# A nanobody against the strands and loops of an Sm-like protein

The binder covers a surface of beta strands and loops on human putative small nuclear ribonucleoprotein G-like protein 15, where hydrophobic side chains lie beside charged ones. All structures and outcomes here come from computed models of the complex and ratings of their interfaces, not from measurement.

Target: MSKAHPPELKKFTDKKFSLKLNGGRHVQGILRGFDPFMNLVIDECVEMATSGQQKNIGMVEIRGNSIIMLEALERV

Starting nanobody: QVQLQESGGGLVQPGGSLRLSCAASGFTSSSTAMSWVRQAPGEGREWVSVISPDGGTLYYVDSVKGRFTIARDNVKNTLYLLMDSLKSDDTAVYYCAKGDPPDEDWSILYWGQGTQVTVSS

Predicted structure:
Amino acid sequence: MSKAHPPELKKFTDKKFSLKLNGGRHVQGILRGFDPFMNLVIDECVEMATSGQQKNIGMVEIRGNSIIMLEALERV
Amino acid sequence: QVQLQESGGGLVQPGGSLRLSCAASGFTSSSTAMSWVRQAPGEGREWVSVISPDGGTLYYVDSVKGRFTIARDNVKNTLYLLMDSLKSDDTAVYYCAKGDPPDEDWSILYWGQGTQVTVSS
Repeated sequence: MSKAHPPELKKFTDKKFSLKLNGGRHVQGILRGFDPFMNLVIDECVEMATSGQQKNIGMVEIRGNSIIMLEALERV
Repeated sequence: QVQLQESGGGLVQPGGSLRLSCAASGFTSSSTAMSWVRQAPGEGREWVSVISPDGGTLYYVDSVKGRFTIARDNVKNTLYLLMDSLKSDDTAVYYCAKGDPPDEDWSILYWGQGTQVTVSS
């Protein structure tokens, strides 16, 4: 579903994720944690432009309200 | 430039108390929500507490409720975590964290080097 409970995400800590955000934005990075307000902490975050360009953003806290879809890129 | 420096950790016996400090520079600590986050060996990072820009407490993880207090001193631009009744399970590196004023979808996250808290008998 659109948002996962903290226990489900806990086992994916330190795994790479792909995230679709509002407005067609797309980022990838490593899950480091999440706060109680459904925000995700993503390290080595890269924004994937529709042109194929990649922009390094670094460590970010992604707003939970902005996440349309998240997908682990690595097996647990 | 944004900098966060944690201090106040140490070795303490169960039942003891510590006060952690996070000296902030390069921004005003009351302009954003700030957090204490901890990481025990071999585990992911766990949000311990969050304070709002206006000073209200937004969150304590269940395991620390009634024992820990988050506070901010706006004059010193410093965030605190007052820890009482410490247990061995509280052993971790404690980080102070903040987000830079956001893009619509994210904030640049900053945190310091952390301060070690060890609770052992």

Numbering is sequential along each chain, not by an antibody scheme. The binder's CDR3 loop pairs its backbone with target M59, E61 and R63, while its framework and CDR2 cover the patch around target P36 and F37. Each variant is built on and compared with the template, the best design so far.

## CDR3 along the target strand

What does E104->Y + D105->G + I108->L + L109->M do in CDR3? It brings a large predicted loss and has no reliable pose. Glycine cannot reproduce D105's salt bridge to target R25, one possible cause among the four substitutions.

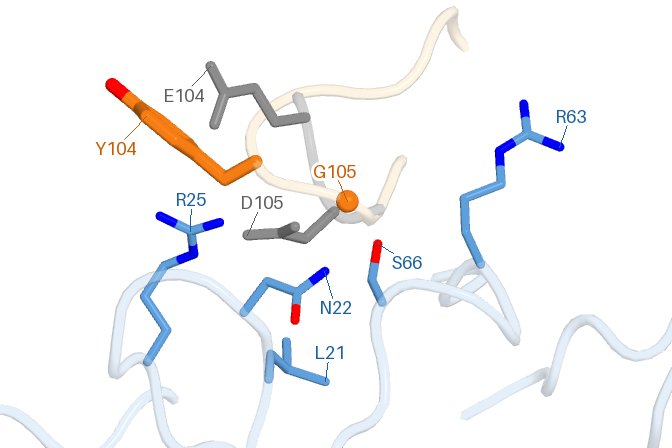
D105->G and E104->Y near target R25, R63 and S66, with old side chains gray, new ones orange and target residues blue. Each close-up shows one of several predicted models, with close polar atoms joined by dashes; the text follows the consensus of the predictions, so the two can differ.

How does V50->I + D103->Y + E104->D + W106->F fare? It comes out far behind in the prediction, with no dependable placement. D103's charge, which pairs with target R25, disappears, and a smaller ring replaces the tryptophan lying against target L21, I57 and V60.

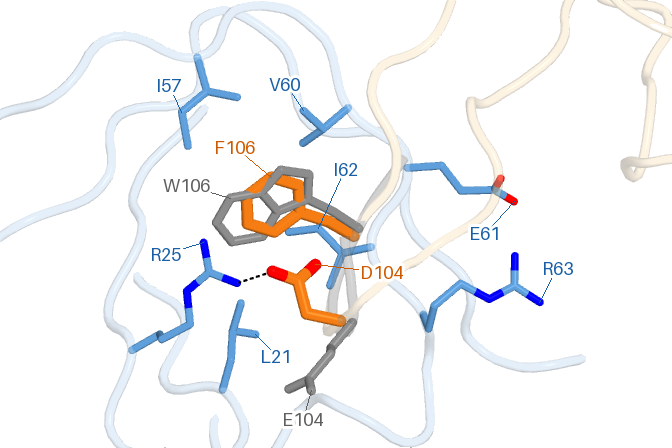
W106->F and E104->D near target L21, R25, V60 and R63.

What about L58->P + P102->I + W106->Y + I108->L? The prediction is about level, so the template stays. Y106 hydrogen-bonds to target R25 and E47 but gives up tryptophan's packing on V60 and I62. The framework gains a salt bridge to target K10, while CDR2 leaves target P36 and F37, so the changes may cancel.

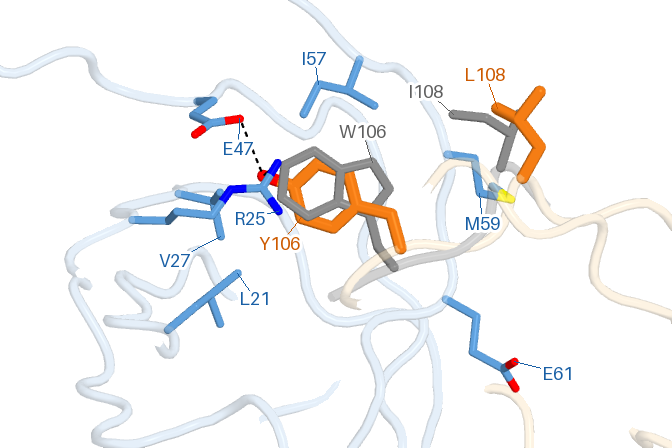
W106->Y and I108->L near target R25, E47, I57 and M59.

Where does Y59->M + W106->L stand? It is inferior by the score, and its pose is uncertain. Two aromatic rings go, one from CDR2 against target P36 and one from CDR3 against the strands, plausibly leaving hydrophobic surface uncovered.

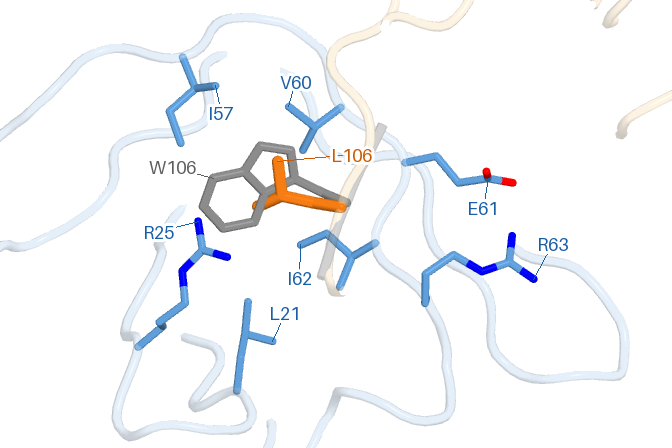
W106->L near target L21, I57, V60 and I62.

What does I108->W do alone? The score is essentially unchanged, and the substitution is not kept. Isoleucine only grazes target I57, M59 and V60. Tryptophan adds a hydrogen bond to the I57 backbone, while binder W106 loses contact with target E47.

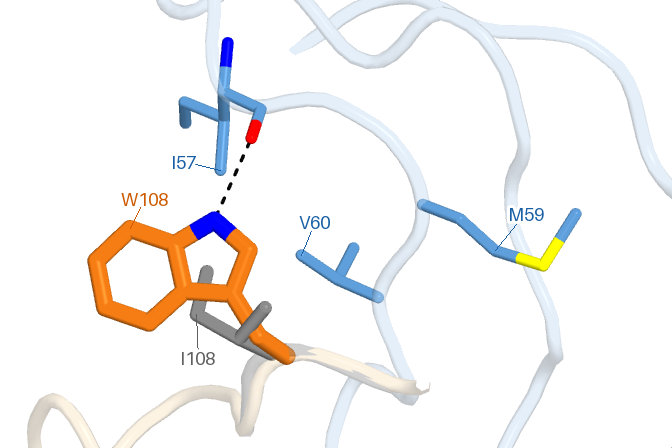
I108->W beside target I57, M59 and V60.

## The surface between target R25 and I57

What follows from D103->R + W106->L + S107->M + L109->V? The predicted loss is large, and no trustworthy pose emerges. Arginine puts a positive charge where aspartate pairs with target R25, and the side chains at 106 and 109 shrink. Both repulsion and poorer packing could contribute.

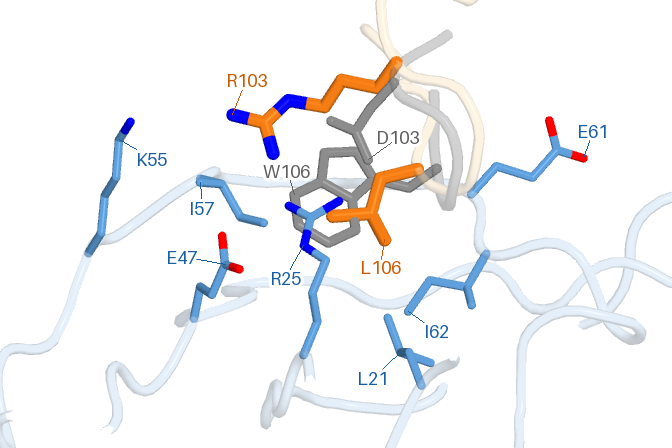
W106->L and D103->R near target L21, R25 and E47.

How does P102->Y + D103->W + D105->N + L109->I compare? It is far inferior by the score and cannot be placed reliably. Both aspartates that pair with target R25 become neutral, which suggests that their charge matters.

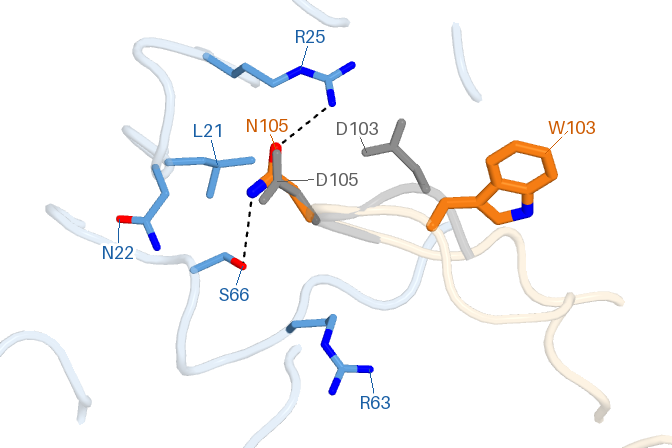
D105->N and D103->W near target R25, R63 and S66.

What happens with L58->Y + W106->M? It probably comes out behind in the prediction. The slimmer methionine retains only target V60 and I62 from tryptophan's broad footprint. In CDR2, Y58 lacks leucine's contact with target F37, and V50 loses that contact too.

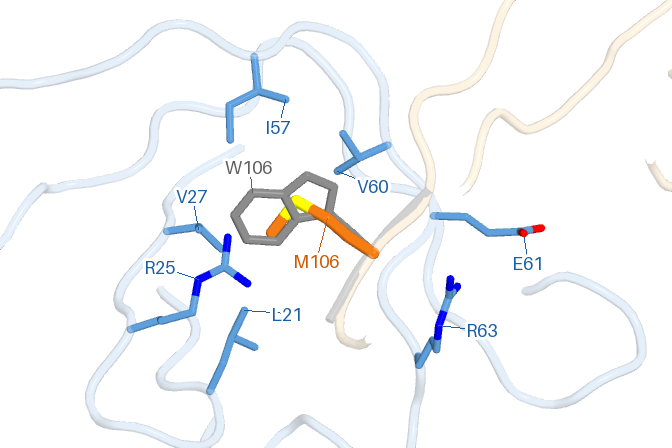
W106->M near target L21, R25, I57 and V60.

And P102->N + W106->Y? This variant comes out ahead in the prediction and becomes the template. Y106 covers less than tryptophan, resting on target I57, V60 and I62, but adds a backbone-mediated hydrogen bond with target R63. Position 102 has no steady contact before or after. Since tyrosine sits differently here than in the earlier Y106 variant, loop shape may matter.

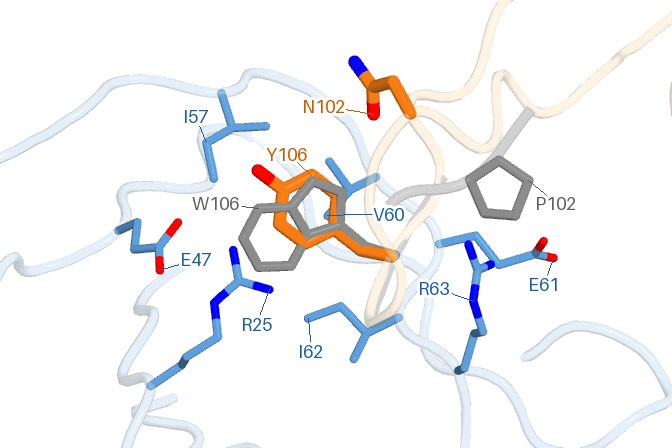
W106->Y and P102->N near target I57, V60, I62 and R63.

## Around target E61 and R63

What does S107->Y change? It gives a predicted loss. The backbone bond to target E61 persists, but serine's hydrogen bond to target R63 gives way to ring packing. Binder E104 also loses its bond to R63, and the packing apparently fails to compensate.

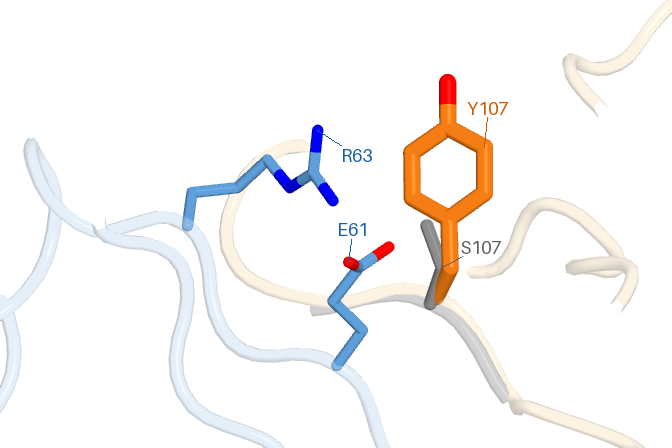
S107->Y beside target E61 and R63.

How does D103->W + E104->Y + Y106->Q + L109->R turn out? It is inferior by the score and adopts a different pose. Y104 takes over target I57 and V60 from position 106, and R109 forms a salt bridge with target E61. These gains seem not to repay losing D103's salt bridge and L109's hydrophobic packing.

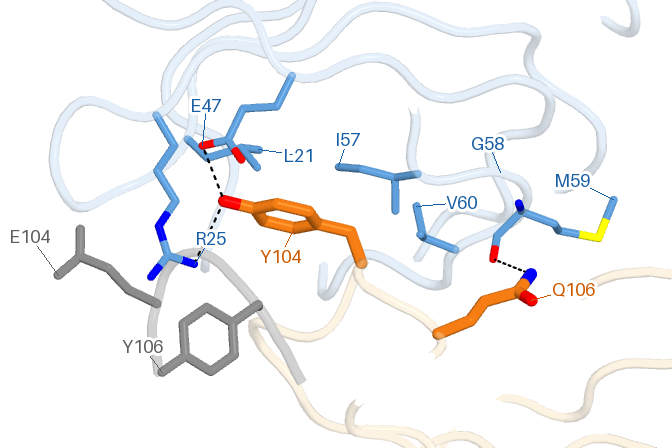
E104->Y and Y106->Q near target R25, E47 and M59, with the old binder laid onto the new pose.

What comes of N102->I + E104->D + S107->R + I108->L? It falls behind in the prediction. R107 exchanges serine's hydrogen bond to target R63 for a salt bridge with target E61, L108 settles against target I57, and Y106 reaches target L21 and R25. These mostly added contacts do not explain the result.

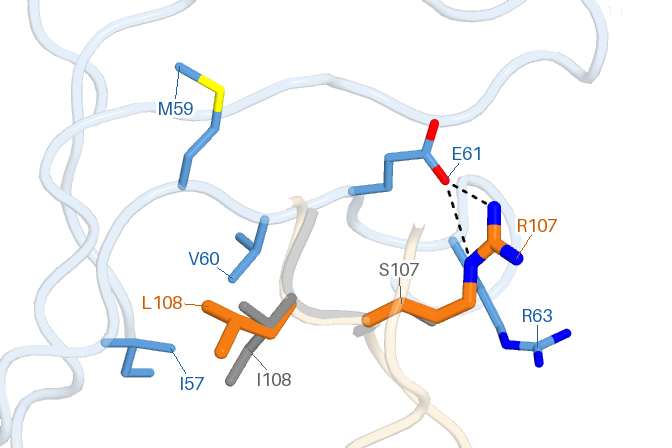
S107->R and I108->L near target I57, E61 and R63.

Where does P101->G + N102->S + S107->Y + I108->W land? It is a predicted gain, and all four substitutions enter the template. W108 lies against target I57 and V60, which isoleucine only brushes, and Y107 both contacts target R63 with its ring and keeps a hydrogen bond to it. Neither aromatic substitution helps alone on earlier templates, so G101 and S102, which lack steady contacts, may let the loop accommodate the rings.

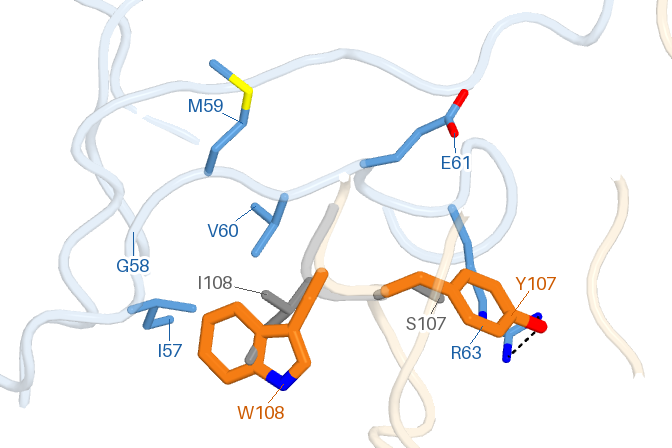
S107->Y and I108->W near target I57, V60, E61 and R63.

What does removing a hydroxyl with Y107->F do? The variant is slightly superior by the score and becomes the template. The hydrogen bond to target R63 goes, but the ring now rests on both E61 and R63, and binder L109 regains contact with target E61. In this loop the hydroxyl appears dispensable.

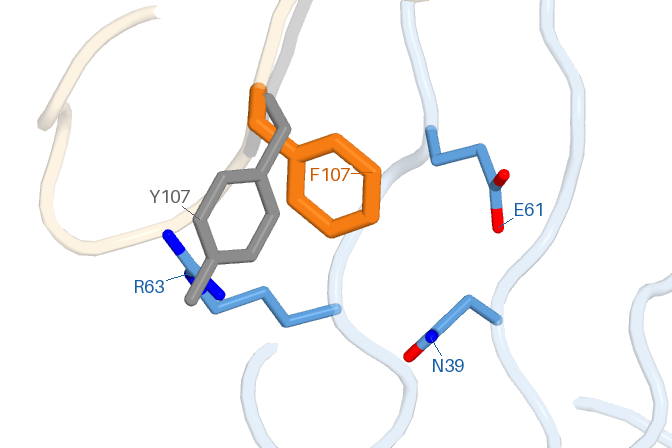
Y107->F near target N39, E61 and R63.

## Toward target R63 and S66

How does D105->Q + F107->H perform? It comes out far behind in the prediction, without a credible pose. Glutamine is longer than the aspartate that bonds to target R25 and S66, and it lacks the charge. Histidine offers a smaller, more polar ring, so either substitution could be responsible.

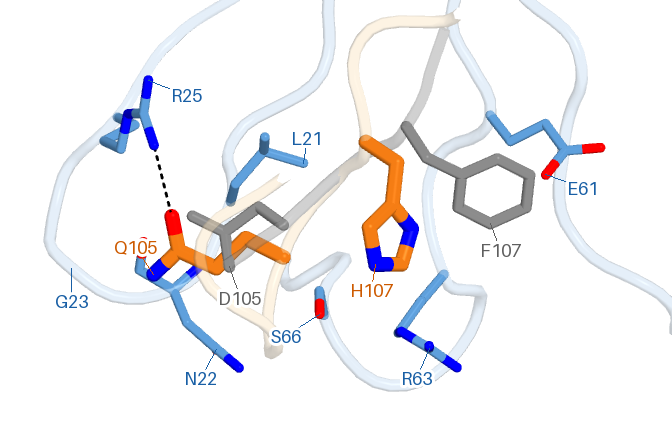
D105->Q and F107->H near target R25, E61, R63 and S66.

What is the effect of E104->M alone? It causes a large predicted loss, although the backbone-mediated bond to target R63 survives. Farther away, framework W47 loses target F34 and V41, and binder R45 approaches the like-charged target R32. The local contacts offer no explanation, but the negative charge may help orient the binder.

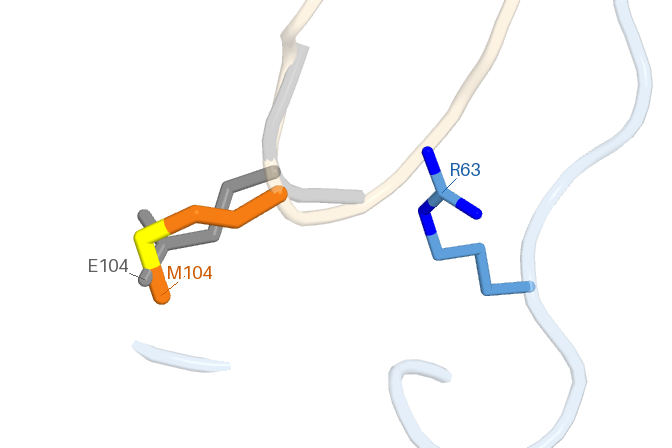
E104->M beside target R63.

What results from D105->Y + L109->Y? The variant is far inferior by the score, and its placement is unresolved. Bulky rings replace both the aspartate paired with target R25 and the leucine fitted against target V41, M59 and V60. Lost charge and crowding are plausible causes.

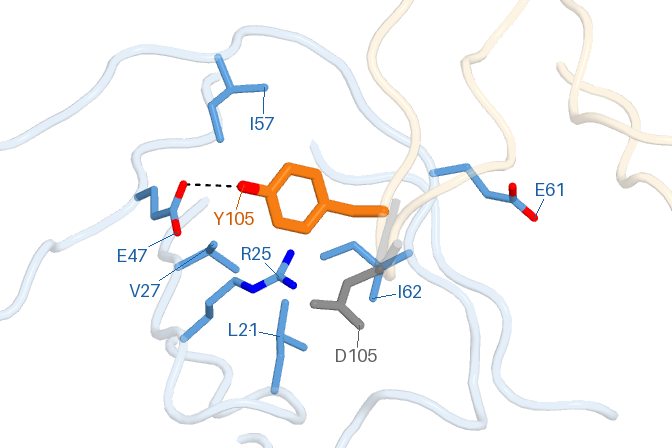
D105->Y near target L21, R25 and E47.

## What this target wants from a binder

The best design is the Y107->F variant, which differs from the start by P101->G + P102->S + W106->Y + S107->F + I108->W. It comes out far ahead of the start in the prediction, with moderate confidence in its modelled interface.

Final nanobody: QVQLQESGGGLVQPGGSLRLSCAASGFTSSSTAMSWVRQAPGEGREWVSVISPDGGTLYYVDSVKGRFTIARDNVKNTLYLLMDSLKSDDTAVYYCAKGDGSDEDYFWLYWGQGTQVTVSS

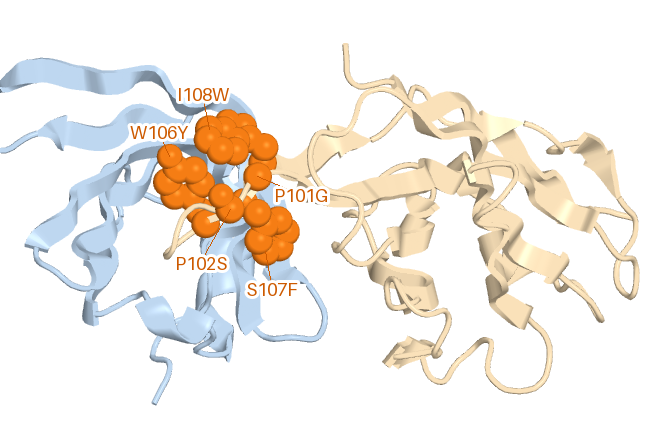
The final complex, with the target pale blue, the binder pale orange and side chains that differ from the start as orange spheres.

The predictions favor a CDR3 that pairs its backbone with target M59, E61 and R63 and carries an acidic stretch followed by a hydrophobic one. Binder D103 and D105 pair with target R25, and E104 appears important despite forming no salt bridge. Aromatic Y106 and W108 cover target I57 and V60, while F107 lies across target E61 and R63. The rings at 107 and 108 are favored in combination with small residues at 101 and 102.

Binder L109 and W111 supply hydrophobic packing at target M59, and binder W47, V50 and Y59 do the same around target P36 and F37.

The predictions argue against removing charge at binder positions 103 to 105, replacing L109, or putting a nonaromatic side chain at 106. Of these warnings, only the one for E104 rests on a single substitution, and the others are inferred from combined changes.